A small helical binder faces a chemical problem on this anti-sigma factor antagonist from Terriglobia. The site mixes nonpolar side chains with serines, threonines and charged groups, so the binder must cover the greasy parts without stranding polar atoms away from water. All structures and binding effects described here are computed, and none has been measured.

Target sequence: MSVEAKQLDSGIGVVTIAGRLALGGETERLDAAIKGMLAKDVKTFVLDISGLDYVDSSGIGMLVSCLTNAKKAGGELKLVGANPRIKRIFSMTGVDSIMSMYGTMAEATA

Starting binder sequence: SEEEEEADEEKKRLYRKMFKSILKRADDNYPEEVRRQVREKYDEFEENAEEGSPEEYNEKVSEALEILEEAEQ

Predicted starting complex, target first:
Amino acid sequence: MSVEAKQLDSGIGVVTIAGRLALGGETERLDAAIKGMLAKDVKTFVLDISGLDYVDSSGIGMLVSCLTNAKKAGGELKLVGANPRIKRIFSMTGVDSIMSMYGTMAEATA
Amino acid sequence: SEEEEEADEEKKRLYRKMFKSILKRADDNYPEEVRRQVREKYDEFEENAEEGSPEEYNEKVSEALEILEEAEQ
Repeated sequence: MSVEAKQLDSGIGVVTIAGRLALGGETERLDAAIKGMLAKDVKTFVLDISGLDYVDSSGIGMLVSCLTNAKKAGGELKLVGANPRIKRIFSMTGVDSIMSMYGTMAEATA
Repeated sequence: SEEEEEADEEKKRLYRKMFKSILKRADDNYPEEVRRQVREKYDEFEENAEEGSPEEYNEKVSEALEILEEAEQ
């Protein structure tokens, strides 16, 4: 289990999630990580989800909540590294209509 | 509070964008029966637009997803 957060020299907050973004999974840790970085004036976030194996409606709701918080601060939230299964879920639920998705960290942080 | 209401309205706006994307996917890629079922869920979503919570909106999106997933099985 892990949610790890770090700030790049550019000021971008990178949050790495592995495992499950779901009810009973990593949603609370993700929320805390984003809010903690917002409190430090980080406003642009890149979520590295390359280790994400599963997402359900609670996980999607948490992503929407995190995006809302970033936008309220004047920033944004981007996704990186979704595997084909996760990409399909985000395409079918329309998450890709509200969040930018990138294949690599370099593309998301350029 | 006013801040909480603004956050809820932004979430609802985001969920509406997501649902419209789901509707378009259904209209473009699925049989008429599937399109009808997804549109029915969208109608329920819109009927609750002013009174519903963001969680209720998320549930309607999830229900629409289930319809599309079953159609692919």

In the starting design, the binder's first helix runs across target V64, L67, T68, V95 and I98, while its third helix reaches target S57, R88, M92 and T93. Every replacement is in the binder, and each mutant is made from and compared with the working design, the best one so far.

## Positions 18, 21 and 61

M18R, S21R and V61A together are predicted to weaken binding. Binder M18 originally rests on target G94, V95 and I98, while S21 and V61 only graze the target. The mutant yields no reliable model of the complex, so its contacts are unknown. A charged arginine may be hard to accommodate on the nonpolar patch under position 18. The starting design stays.

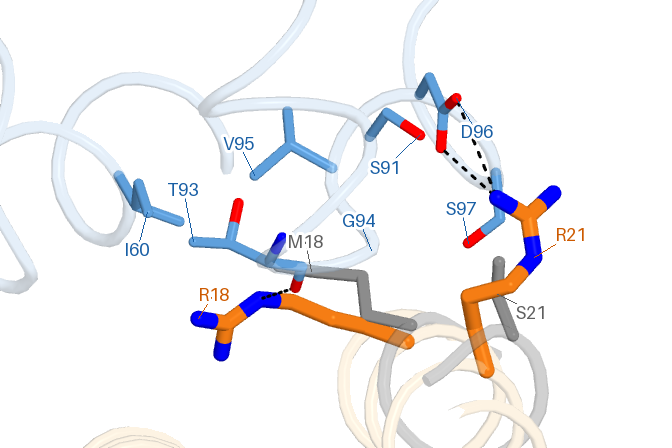
M18R and S21R near target T93, G94, V95 and I98, with old side chains gray, new ones orange and target residues blue. These views use one predicted model apiece and draw its polar contacts as dashes; some don't hold up in repeat predictions, and the text doesn't count them.

## Positions 22 and 58

The pair I22F and N58L is predicted to be harmless but no help. Binder position 22 trades contact with target T93 for M92. Leucine 58 lies against target S57 and G61, giving up the asparagine's hydrogen bond to the S57 backbone. Gains and losses may simply cancel, and neither replacement is kept.

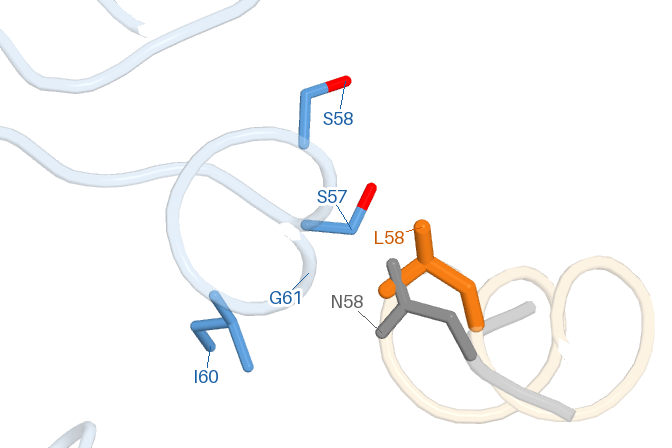
N58L beside target S57, S58, I60 and G61.

## Positions 25 and 72

Combining R25F with E72D is expected to enhance affinity. Binder R25 touches target S91 and M92 and hydrogen-bonds to S91. Phenylalanine forfeits that bond but contacts both residues and R88 as well, plausibly because a flat ring sits well against methionine and arginine side chains. The shorter D72 preserves the salt bridge to target R88. The binder also shifts, bringing its S21 into a hydrogen bond with the target M92 backbone. Both replacements enter the working design, though their contributions cannot be separated.

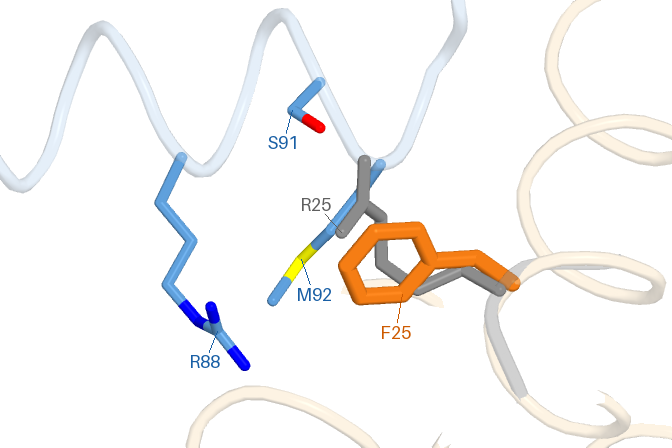
R25F against target R88, S91 and M92, with the old binder laid onto the new pose.

## Positions 21, 25 and 58

A large predicted loss follows from S21T, F25T and N58G. Threonine 21 lacks the serine's hydrogen bonds to the backbone of target M92 and G94. Threonine 25 bonds to the M92 backbone but no longer covers target R88 or S91, and glycine 58 abandons the bonds to target S57 and S58. The binder shifts and finds new polar contacts, which apparently do not compensate. The mutant is set aside.

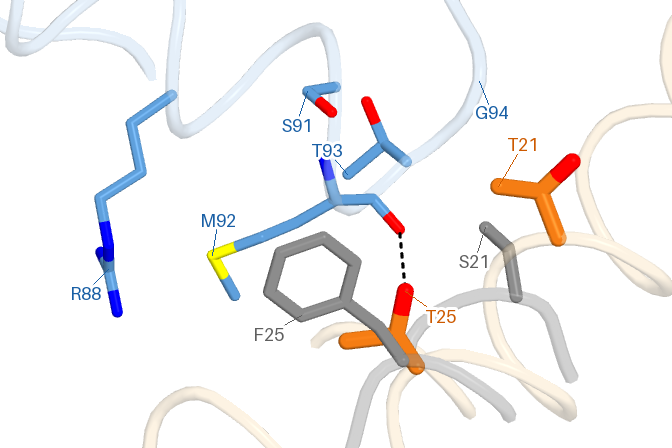
S21T and F25T near target R88, S91, M92, T93 and G94.

## Positions 15 and 65

Y15R with L65M is expected to reduce affinity sharply. Binder Y15 lies on target S57 and S58 in the current pose, whereas arginine hardly reaches them. Methionine 65 retains the leucine's contact with target T93 but loses M92. Two flexible chains thus seem to cover less than the residues they replace, and the working design stands.

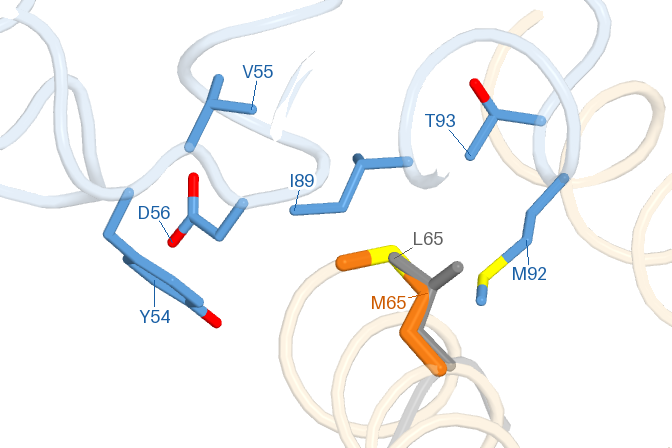
L65M among target V55, I89, M92 and T93.

## Positions 15 and 58

Y15L and N58Q are jointly predicted to be harmful. Leucine 15 makes no lasting contact where tyrosine met target S57 and S58. Glutamine 58 touches target G61 but loses the hydrogen bonds to those serines, perhaps because one extra methylene misplaces its amide. Neither is carried forward.

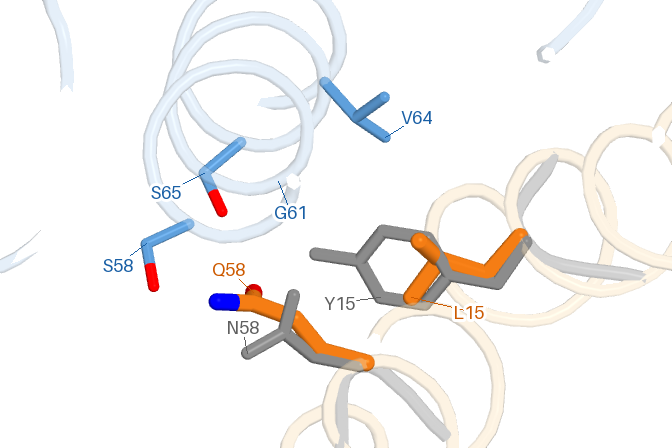
N58Q and Y15L near target S58, G61 and V64, with the old binder laid onto the new pose.

## Positions 14 and 30

With L14D and Y30K, binding is predicted to weaken greatly. Binder L14 rests on target V64, a nonpolar contact that the short, charged aspartate does not maintain. In the binder's loop, Y30 hydrogen-bonds to target R88, while lysine puts a second positive charge beside it. Either change could be costly, and both are dropped.

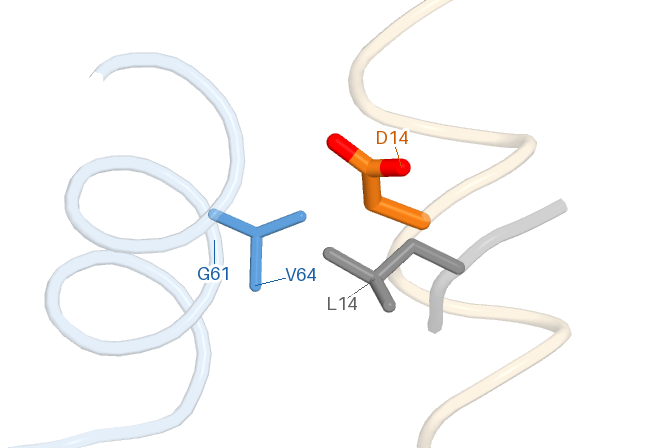
L14D opposite target G61 and V64.

## Positions 14, 25 and 65

The mutant carrying L14V, F25Y and L65Q shows a predicted loss. Valine 14 still reaches target V64, and tyrosine 25 keeps target S91 and M92 but not R88. Glutamine 65 merely brushes its surroundings, where leucine sat firmly on target M92 and T93. A polar amide probably suits this largely nonpolar spot poorly. The working design is unchanged.

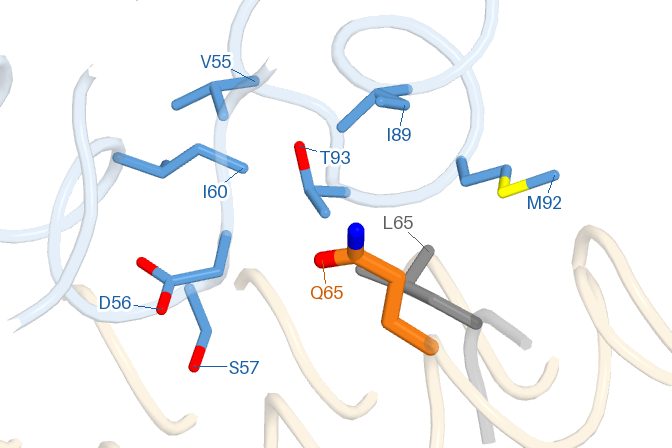
L65Q amid target V55, I60, I89, M92 and T93.

## Positions 22 and 68

Together, I22F and L68M are expected to reduce affinity substantially. Phenylalanine 22 touches target M92 and T93, and methionine 68 stays on M92, so little seems amiss locally. However, the binder moves, and both its positions 21 and 22 lose hydrogen bonds to the target M92 backbone. Since I22F appeared earlier in a neutral mutant, the cost may depend on L68M or on the changed background. The pair is not retained.

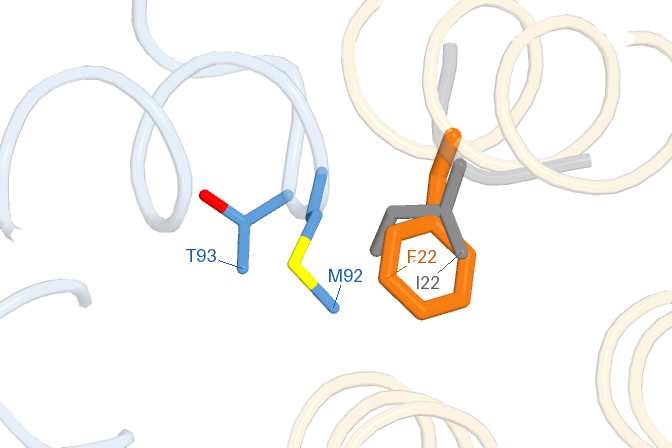
I22F beside target M92 and T93, with the old binder laid onto the new pose.

## Positions 68 and 72

L68A plus D72N is predicted to weaken binding. Alanine 68 scarcely reaches target M92, which leucine covered. Asparagine 72 remains against target R88 but, being neutral, cannot form a salt bridge. Binder F25 and Y30 also lose their hold on R88, suggesting that the acid helps position this arginine. L68 and D72 stay.

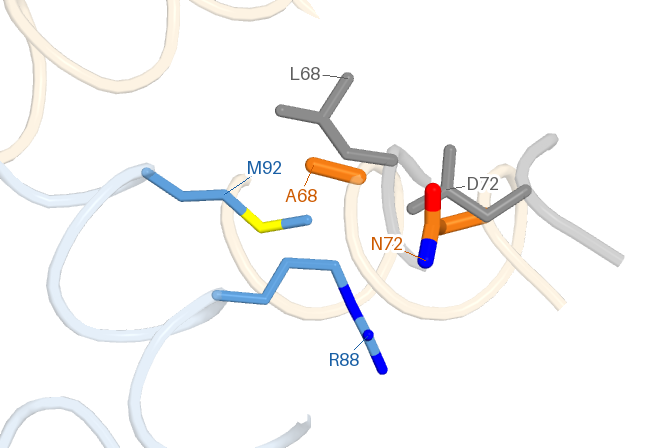
D72N and L68A facing target R88 and M92.

## Positions 58 and 62

Introducing N58Y and S62R leaves predicted affinity about the same. Tyrosine 58 bonds to the backbone of target S57 and lies on S57 and I60, perhaps offsetting the asparagine's lost contacts with target S58. Position 62 remains marginal with either side chain. Although the pose moves, the working design is not displaced.

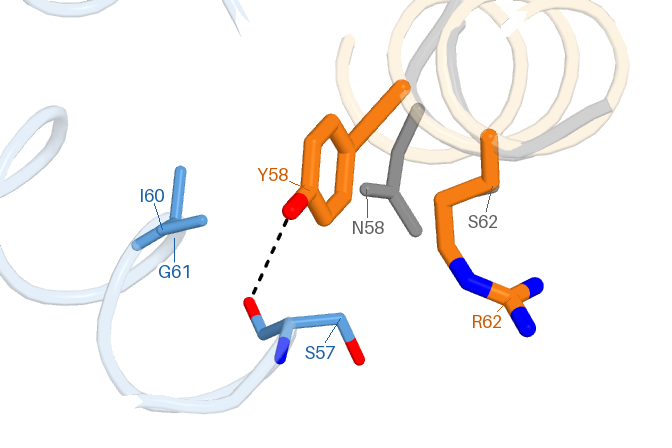
N58Y and S62R near target S57, I60 and G61, with the old binder laid onto the new pose.

## Positions 3 and 65

E3D and L65W bring a large predicted gain. Binder position 3 goes from no stable contact to a glancing one with target K72. Where leucine 65 covered target M92 and T93, tryptophan spans S57, I60 and T93. The binder resettles, with its E10 on target T68 and its K11 on target V64 and S65. The broad indole is the likelier cause, as it reaches surface that leucine, methionine and glutamine do not cover, but it is not tested alone. This mutant becomes the working design.

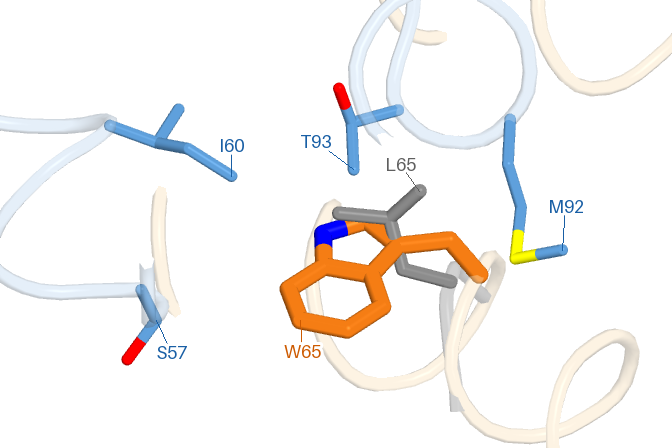
L65W among target S57, I60, M92 and T93, with the old binder laid onto the new pose.

## Positions 10 and 21

The combination of E10Q and S21W is predicted to be very harmful. Binder E10 touches target T68 and pairs with target K71, a salt bridge that glutamine cannot make. Binder S21 sits at the edge of target G94, D96 and S97, where tryptophan may lack room. No trustworthy pose emerges to test either idea, and the mutant is discarded.

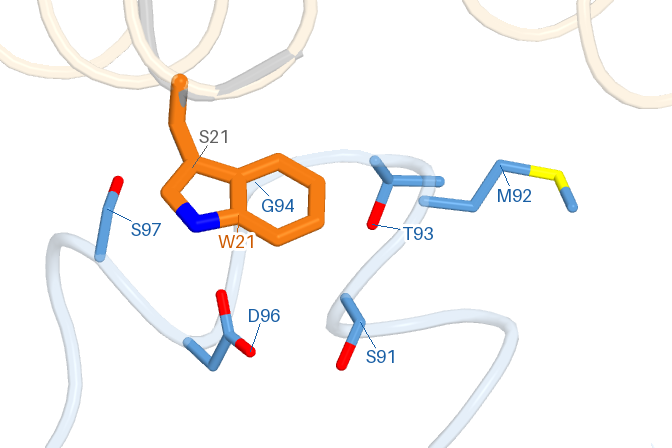
S21W near target G94, D96 and S97, with the mutant laid onto the earlier design's pose.

## Positions 7, 22 and 52

A7M, I22A and G52S are together predicted to strengthen binding. Alanine 7 only skims target T68, whereas methionine extends across T68, N69 and K72. Alanine 22 keeps the isoleucine's contact with target T93, and binder M18 and V61 now reach T93 too, possibly because the smaller residue lets them approach. Loop position 52 has no persistent target contact before or after. All three join the working design.

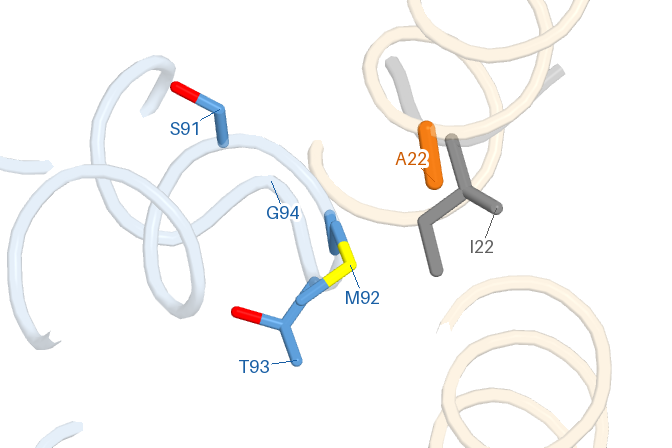
I22A next to target M92, T93 and G94.

## Positions 14, 17 and 21

Making L14R, K17Y and S21Y is expected to reduce affinity severely. Binder L14 now nestles against target V64, L67 and I98, with K17 also on I98 and S21 skirting target G94, D96 and S97. The mutant cannot be placed with confidence. Charge on the nonpolar patch and bulk at position 21 are both plausible causes, echoing earlier mutants. None of these replacements is adopted.

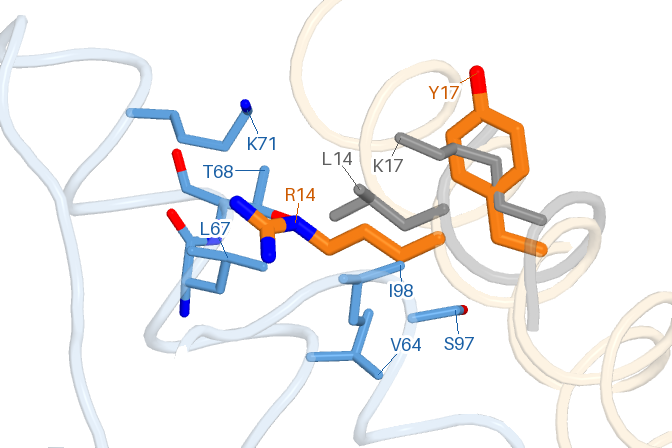
L14R and K17Y near target V64, L67 and I98, with the mutant laid onto the earlier design's pose.

## Positions 3 and 7

For D3E with M7K, the prediction is essentially no change. Glutamate 3 loses the salt bridge that aspartate now makes with target K72. Lysine 7 keeps contact with target T68 and hydrogen-bonds to N69, but leaves K72. This polar rim seems to accept either long side chain. The working design keeps D3 and M7.

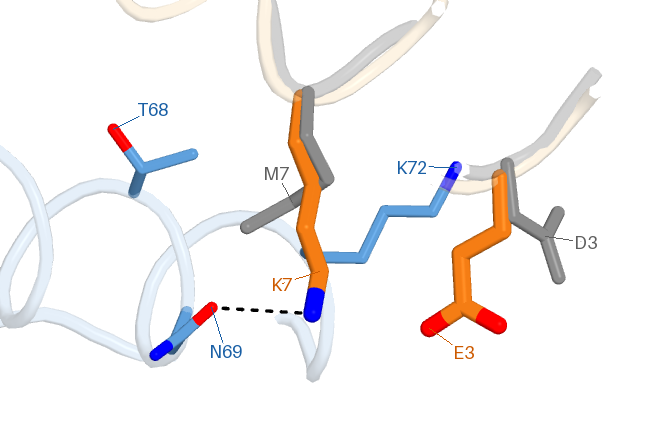
M7K and D3E beside target T68, N69 and K72.

## Positions 13, 25 and 68

R13L, F25W and L68N produce a steep predicted loss. Leucine 13 removes a positive charge near target K71, and tryptophan 25 adds target R88 to the phenylalanine's contacts with S91 and M92. Asparagine 68, however, largely leaves M92, which leucine covered. Binder Y30 also loses its bond to target R88, and binder M18 and V61 leave target T93. These losses presumably outweigh any benefit, so the mutant is passed over.

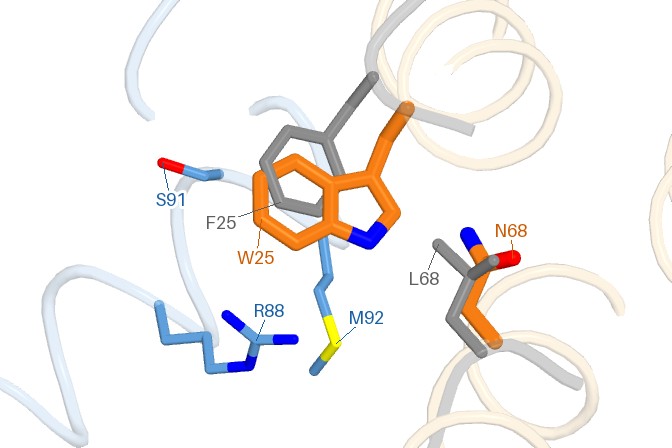
F25W and L68N around target R88, S91 and M92.

## The resulting design

The best design overall carries E3D, A7M, I22A, R25F, G52S, L65W and E72D. Its interface is modelled with confidence, and it is predicted to bind far more strongly than the starting design.

Final binder sequence: SEDEEEMDEEKKRLYRKMFKSALKFADDNYPEEVRRQVREKYDEFEENAEESSPEEYNEKVSEAWEILEEADQ

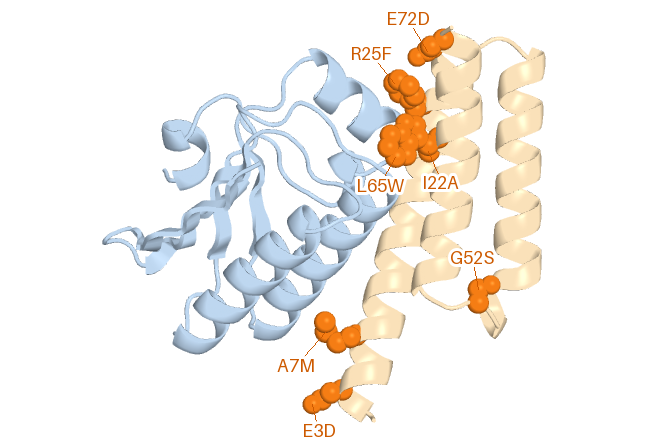
The whole final complex, with the target pale blue, the binder pale orange and side chains that differ from the start as orange spheres.

The predictions favor nonpolar coverage of two neighboring patches. Binder L14 and M18 cover the one formed by target V64, L67, V95 and I98. Around target M92 and T93, the favored set is phenylalanine at binder position 25, leucine at 68 and tryptophan at 65, which also reaches target V55, I60 and I89. Small residues at binder positions 21 and 22 appear to let the first helix lie close.

At the edges, the models favor an acid at binder position 72 and tyrosine at 30 to hold target R88, tyrosine at 15, and a long side chain at 7 over target T68 and N69. Position 58 is more permissive, with leucine and tyrosine both appearing in neutral mutants.

Because replacements come in groups, these preferences remain inferences. The predictions argue against charge at binder positions 14 and 18, anything larger than serine at 21, a positive residue at 30, and polar side chains at 65 or 68, where the target offers mostly nonpolar surface.